# Nanobody substitutions against a Thermus DUF5615 protein

The nanobody covers a surface of helices, strands and loops on the DUF5615 domain-containing protein from Thermus, where hydrophobic side chains lie among charged ones. All structures and outcomes here are computed rather than measured, with each binding change reflecting how a structure prediction model rates that variant's interface.

Target sequence: MRLLLDENVERALFLGLKRRHPGLDVVRVVDVGLGGRSDAEVLEWAAREGRVLVSRDHATLSAEAARRIEEGRPMSGLILLRRGVGVGRILEDLELLLTAARPGELENAILYLPF

Starting binder: QLQLVETGGGLVKPGGSLRLSCVVSGFSFMFYGPAWVRQAPGKELEWVSSIIAIKGLIYYEDSVKGRFTISTDNAKNTLYLQMSSLKPEDTAVYYCARRGINKGIFGYWGQGTQVTVSS

The two are predicted to dock like this:
Amino acid sequence: MRLLLDENVERALFLGLKRRHPGLDVVRVVDVGLGGRSDAEVLEWAAREGRVLVSRDHATLSAEAARRIEEGRPMSGLILLRRGVGVGRILEDLELLLTAARPGELENAILYLPF
Amino acid sequence: QLQLVETGGGLVKPGGSLRLSCVVSGFSFMFYGPAWVRQAPGKELEWVSSIIAIKGLIYYEDSVKGRFTISTDNAKNTLYLQMSSLKPEDTAVYYCARRGINKGIFGYWGQGTQVTVSS
Repeated sequence: MRLLLDENVERALFLGLKRRHPGLDVVRVVDVGLGGRSDAEVLEWAAREGRVLVSRDHATLSAEAARRIEEGRPMSGLILLRRGVGVGRILEDLELLLTAARPGELENAILYLPF
Repeated sequence: QLQLVETGGGLVKPGGSLRLSCVVSGFSFMFYGPAWVRQAPGKELEWVSSIIAIKGLIYYEDSVKGRFTISTDNAKNTLYLQMSSLKPEDTAVYYCARRGINKGIFGYWGQGTQVTVSS
């Protein structure tokens, strides 16, 4: 599973993923030149790169992702992190997902964490 | 195409048992926490039981705890509710449900299966 972390995801989550899973292919929106881009642009880039987008939940992103699915436009997956849930809890559930998910299982899917 | 189809309802005497099945297509049980809900005549929907398979967590509403068992068979994409020690109060239409992506607790439902517990 290849991840893209949105601008609004805590740096602590990124560092925790890299430390605990050094072989994980994870990049941040800000590190690939997408800082300040619209949700639609970030979703399109993630789809082209075959990356699952990870972002803190917000209305415009979830609405845009739902629209993509309805239109039949490809999406490698979207993981929405519920507001008010700490990085430690999110990291635990994300690690379970990384372990359990089969290749392509999140294609055209939107999934909330915690479970 | 997301579908949930419930079967296994029927008429049973108090103290009896039934096993409800829900065959699912279009999503994985592992991540979405499927549930059983029910609606008795003239009453609001009531949550009965949920399973979060990836975490191995199972939840029951208090009045069914110890009498009902939720389980899954991932190979058959099937959710089960084993009901025992049935009471007249358990009479309801039972629905298999999945949490919605952006709205409410449950956004997807089957057609339901009637359970009637009567002498």

Numbering is sequential along each chain, without an antibody scheme. Every substitution is in the binder, whose binding loops are CDR1, CDR2 and CDR3. The starting binder is the first running best.

## Design 1: valine in place of Ile54

What does shortening this CDR2 side chain do?

Prediction: The design scores below the start, which is kept. Ile54 rests against target Leu96, Ala100 and Phe115, whereas the valine variant cannot be placed reliably. Valine may be too short for this hydrophobic patch.

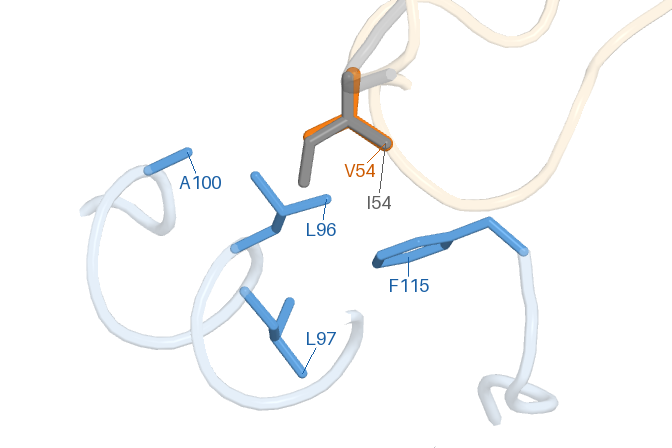
Valine (orange) in place of Ile54 (gray), with target Leu96, Leu97, Ala100 and Phe115 (blue). Here and below, any dashes link polar atoms that lie close in one sampled model; the discussion ignores those that don't recur across predictions.

## Design 2: methionine in place of Pro34

How does a flexible side chain compare with proline in CDR1?

Prediction: This is a better predicted binder and becomes the running best. Neither residue holds a target contact, though binder Ser28 now nestles against target Glu105. The effect is probably indirect, perhaps through loop shape.

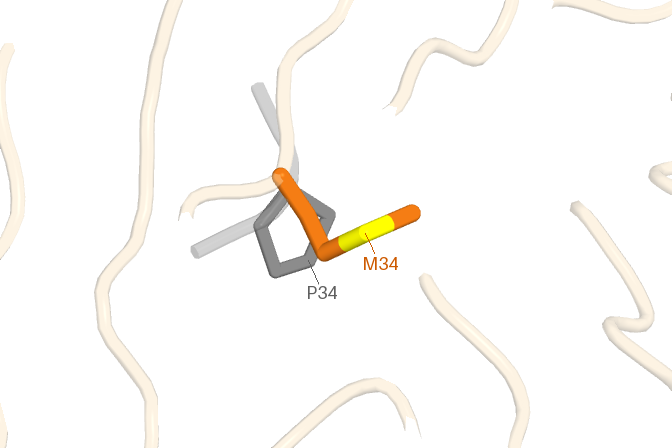
Methionine in place of Pro34, with no target residue close enough to draw.

## Design 3: arginine in place of Met30

Does a positive charge here in CDR1 matter?

Prediction: The result is essentially level, so Met30 stays. Methionine grazes target Ala100, while arginine hydrogen-bonds to that residue's backbone and forms a salt bridge with target Glu105. Repulsion from nearby target Arg102 may cancel the benefit.

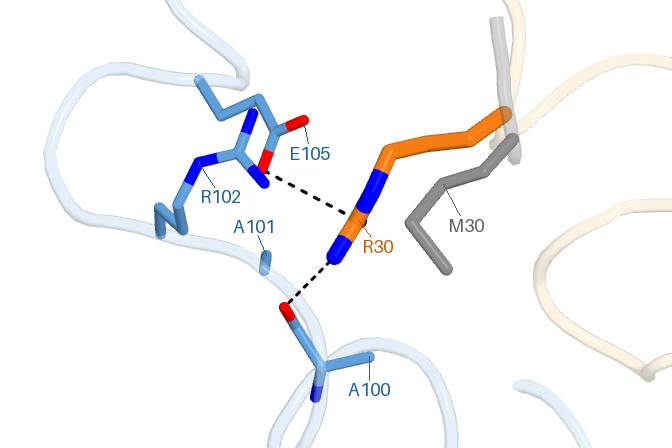
Arginine in place of Met30, with target Ala100, Ala101, Arg102 and Glu105.

## Design 4: arginine in place of Lys103

What follows from exchanging positive residues in CDR3?

Prediction: The design scores about the same, and Lys103 remains. Neither side chain engages the target consistently.

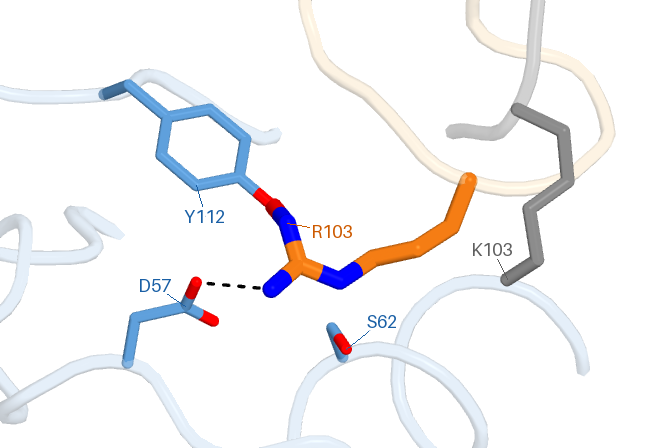
Arginine in place of Lys103, with the old binder overlaid on the new pose beside target Asp57, Ser62 and Tyr112.

## Design 5: histidine in place of Tyr32

How does a smaller ring fare in CDR1?

Prediction: The calculation disfavors it, so Tyr32 stays. Both rings lie against target Leu111, and binder Phe31 adds a contact with target Leu106, so the contacts do not explain the loss.

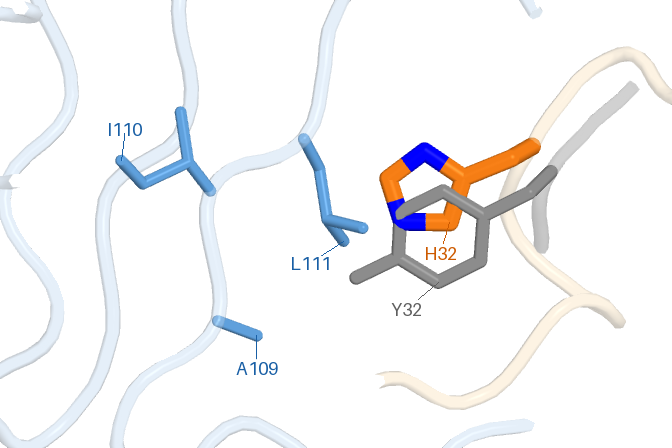
Histidine in place of Tyr32, with target Ala109, Ile110 and Leu111.

## Design 6: lysine in place of Phe31, isoleucine in place of Tyr32

What happens when these neighboring CDR1 rings are replaced?

Prediction: The pair brings a large predicted loss and is dropped. Phe31 had touched target Leu97, Ala100, Ala101, Glu105, Leu111 and Phe115, with Tyr32 also on target Leu111. The variant has no dependable pose. Lysine's charge plausibly clashes with this mostly nonpolar patch, but either substitution could contribute.

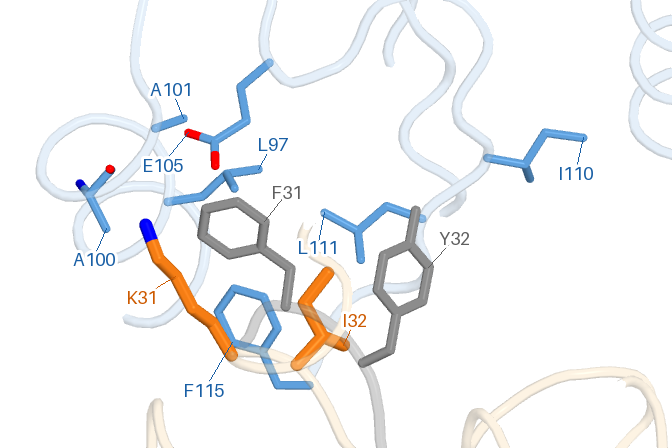
Lysine and isoleucine in place of Phe31 and Tyr32, overlaid on the earlier pose with target Leu97, Ala100, Leu111 and Phe115.

## Design 7: glutamine in place of Ile54

How does a polar amide do at this CDR2 position?

Prediction: It scores far below the running best, which stands. Isoleucine sits on target Leu96 and Phe115, while glutamine leaves the binder's placement uncertain. Those greasy side chains offer an amide no hydrogen-bond partner, a likely reason.

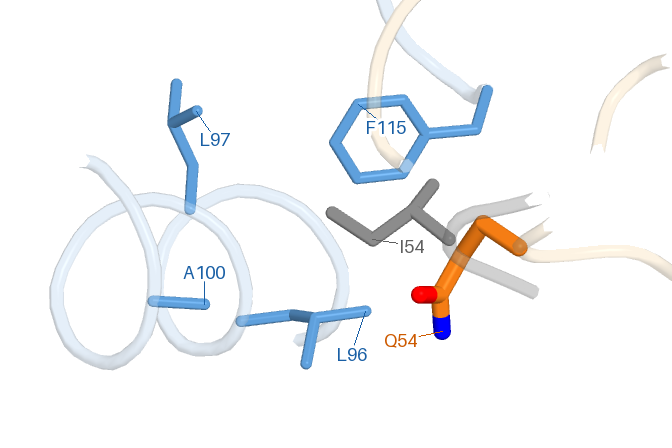
Glutamine in place of Ile54, with target Leu96, Leu97, Ala100 and Phe115.

## Design 8: leucine in place of both Ile54 and Ile101

Does moving a side-chain branch in CDR2 and CDR3 change anything?

Prediction: This is a poorer predicted binder and is set aside. Leu54 keeps target Leu96 and Phe115 and adds target Ala100, which binder Phe31 trades for target Leu106. Leu101 keeps target Tyr112, loses target Ile110 and gains a backbone hydrogen bond to target Arg82. Neither substitution can be blamed alone.

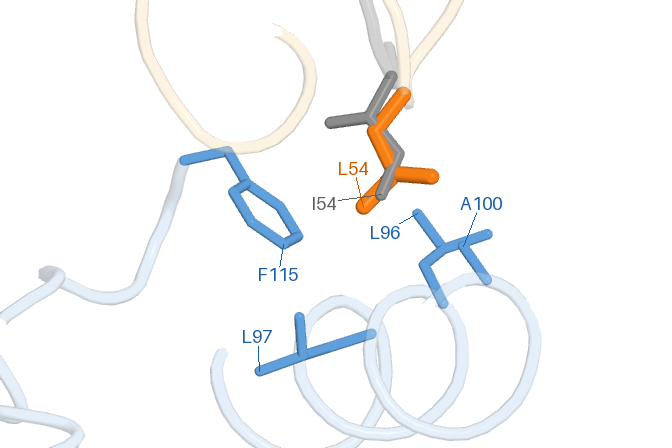
Leucine in place of Ile54, with target Leu96, Leu97, Ala100 and Phe115.

## Design 9: glycine in place of Ser28

What comes of removing this small CDR1 side chain?

Prediction: A predicted loss follows, and Ser28 is retained. Serine touches and hydrogen-bonds to target Glu105, whereas glycine makes no lasting contact. The missing hydroxyl probably outweighs the contact that binder Phe31 gains with target Leu106.

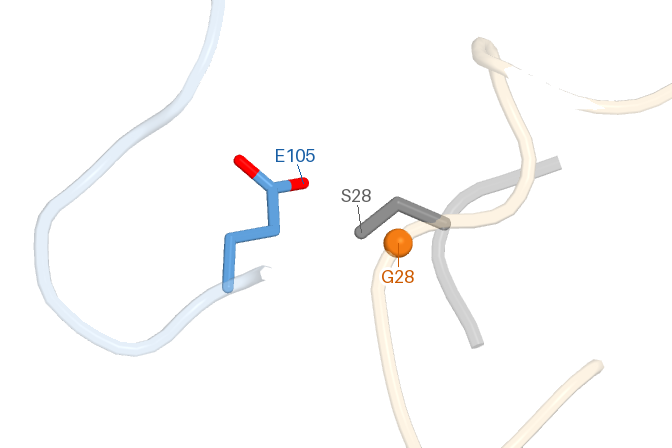
Glycine in place of Ser28, with target Glu105.

## Design 10: phenylalanine in place of Tyr32, leucine in place of Ile54

How do conservative substitutions in CDR1 and CDR2 combine?

Prediction: They are strongly disfavored and not kept. Tyr32 had met target Leu111, and Ile54 target Leu96 and Phe115. The variant yields no trustworthy pose, so its contacts cannot show whether the lost hydroxyl or the shifted branch matters more.

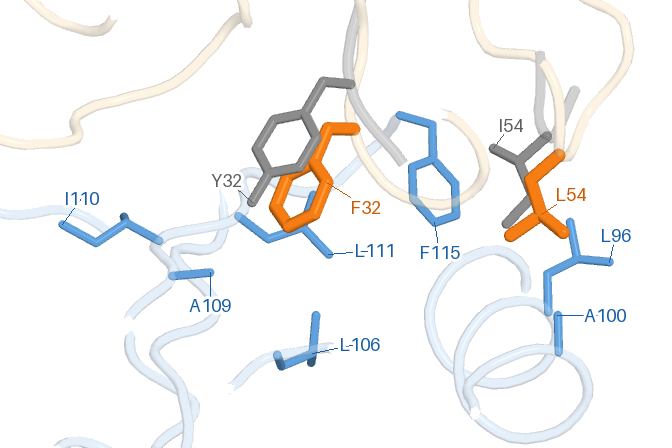
Phenylalanine and leucine in place of Tyr32 and Ile54, with target Leu96, Ile110, Leu111 and Phe115.

## Design 11: glutamate in place of Arg99, proline in place of Ile101

What do a charge reversal and a rigid residue do in CDR3?

Prediction: The design scores far above the running best and replaces it. Arg99 had no stable contact, while Glu99 brushes target Arg82. Pro101 keeps target Tyr112, gives up target Ile110 and makes a backbone hydrogen bond to target Arg82. Binder Phe31 and Ile54 add target Leu106 and Ala100, respectively, and binder Lys103 bonds to the backbone of target Phe115. Charge complementarity and loop stiffening may both help.

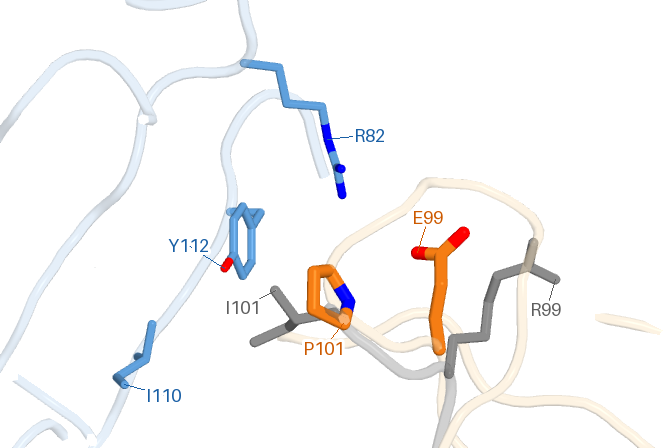
Glutamate and proline in place of Arg99 and Ile101, with target Arg82, Ile110 and Tyr112.

## Design 12: aspartate in place of Gly107

What is the effect of an acidic residue later in CDR3?

Prediction: The calculation favors it, and it is carried forward. Neither residue steadily touches the target, but binder Gly100 gains a backbone hydrogen bond to target Arg82, suggesting that the loop settles differently.

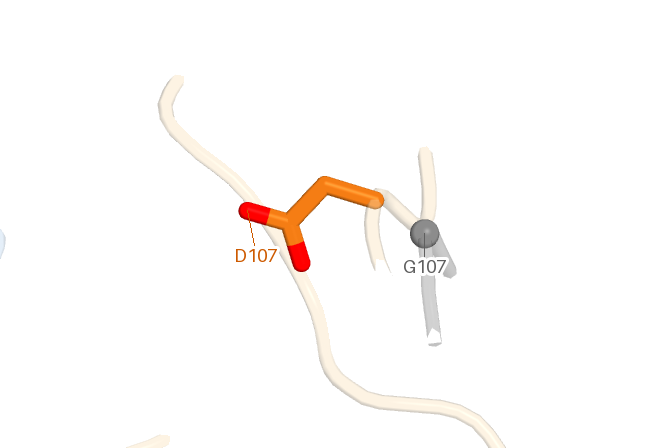
Aspartate in place of Gly107, with no target residue near enough to show.

## Design 13: valine in place of Pro101, proline in place of Lys103

What if proline sits further along CDR3?

Prediction: This is a far poorer predicted binder and is discarded. Val101 preserves proline's contacts. Lys103 had leaned on target Arg82 and bonded to the backbone of target Phe115, but Pro103 only skims that arginine. Target Arg82 also loses its salt bridge with binder Glu99 and its hydrogen bond with binder Gly100, so the pair may distort the loop.

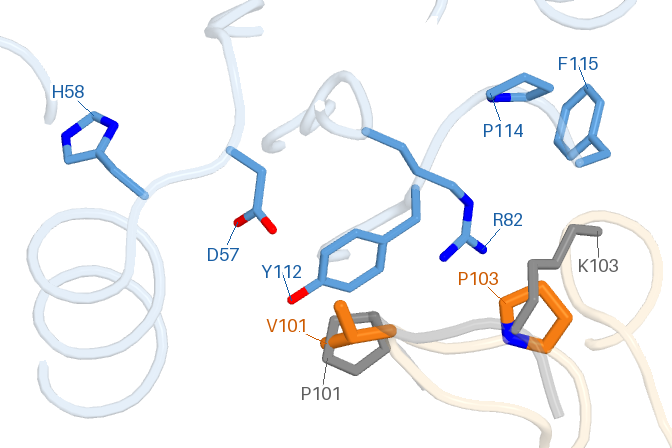
Valine and proline in place of Pro101 and Lys103, with target Arg82, Tyr112 and Phe115.

## Design 14: arginine in place of Lys103

How does this exchange fare now that the position touches the target?

Prediction: There is no appreciable change, and lysine stays. Arginine hydrogen-bonds to the backbone of target Pro114 as well as Phe115, but both side chains press against the like charge of target Arg82. The extra bond apparently adds little.

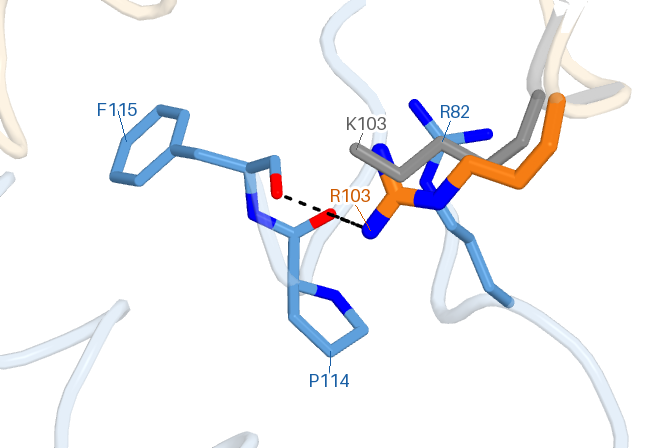
Arginine in place of Lys103, with target Arg82, Pro114 and Phe115.

## Design 15: tyrosine in place of Pro101

How does a large aromatic residue compare here in CDR3?

Prediction: It gives a predicted gain and becomes the running best. Tyrosine retains proline's contact with target Tyr112 and backbone bond to target Arg82. It also fits against target His58, Leu80, Leu81 and Arg82, and hydrogen-bonds to the target backbone at Leu81 and Arg83. Its hydroxyl-tipped ring seems to fill space that proline cannot reach.

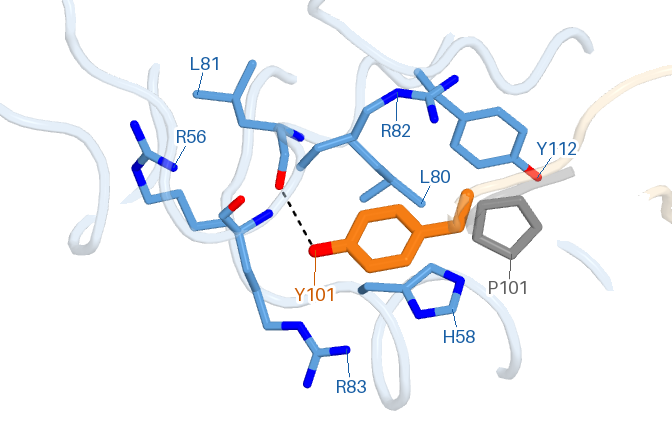
Tyrosine in place of Pro101, with target His58, Leu80, Leu81, Arg82, Arg83 and Tyr112.

## Design 16: phenylalanine in place of Tyr32, asparagine in place of Tyr101

What results from replacing these CDR1 and CDR3 tyrosines?

Prediction: The predicted loss is large, so both tyrosines stay. Phe32 touches target Ile110 and Leu111 but lacks tyrosine's hydrogen bond to the Ile110 backbone. Asn101 keeps only target Tyr112 and the backbone bond to target Arg82, and binder Glu99 loses its salt bridge. The two substitutions' shares cannot be separated.

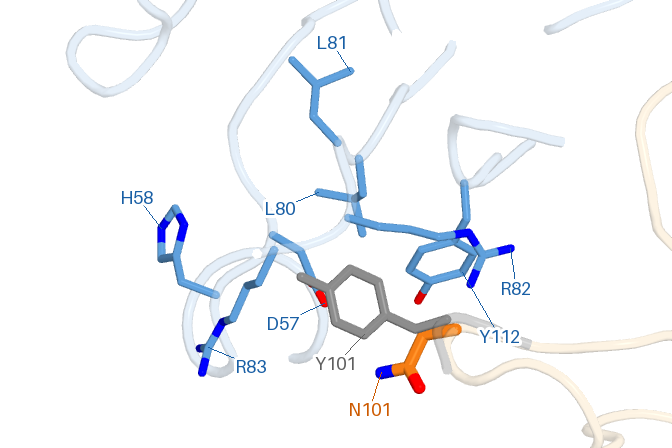
Asparagine in place of Tyr101, with target His58, Leu80, Leu81, Arg82 and Tyr112.

## What this target wants from a binder

Design 15 is the overall best, a far better predicted binder than the start, with a confidently modelled interface. It carries Met34, Glu99, Tyr101 and Asp107.

Final sequence: QLQLVETGGGLVKPGGSLRLSCVVSGFSFMFYGMAWVRQAPGKELEWVSSIIAIKGLIYYEDSVKGRFTISTDNAKNTLYLQMSSLKPEDTAVYYCAREGYNKGIFDYWGQGTQVTVSS

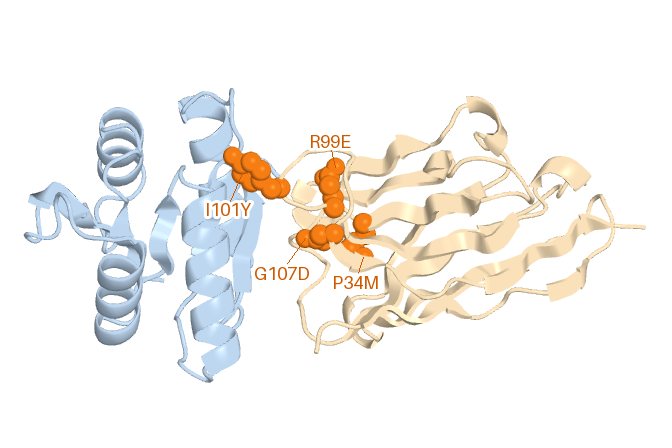
The final complex, with the target pale blue, the binder pale orange and side chains that differ from the start as orange spheres.

The predictions favor a hydrophobic center: aromatic Phe31 on target Leu97, Leu111 and Phe115, flanked by Ile52 on target Phe115 and Ile54 on target Leu96. Around it, the hydroxyl-bearing Ser28 and Tyr32 bond to target Glu105 and the target Ile110 backbone, respectively, while Lys55 pairs with target Asp93.

In CDR3, they favor surrounding target Arg82 with acidic Glu99, backbone hydrogen bonds and the large ring of Tyr101, with lysine or arginine at binder position 103. Binder Met34 and Asp107 appear to help indirectly.

In the binder, they argue against a shorter or polar residue at 54, glycine at 28 and histidine at 32. Lysine at 31, phenylalanine at 32, leucine at 54, asparagine at 101 and proline at 103 are also suspect, though each appears only alongside another substitution.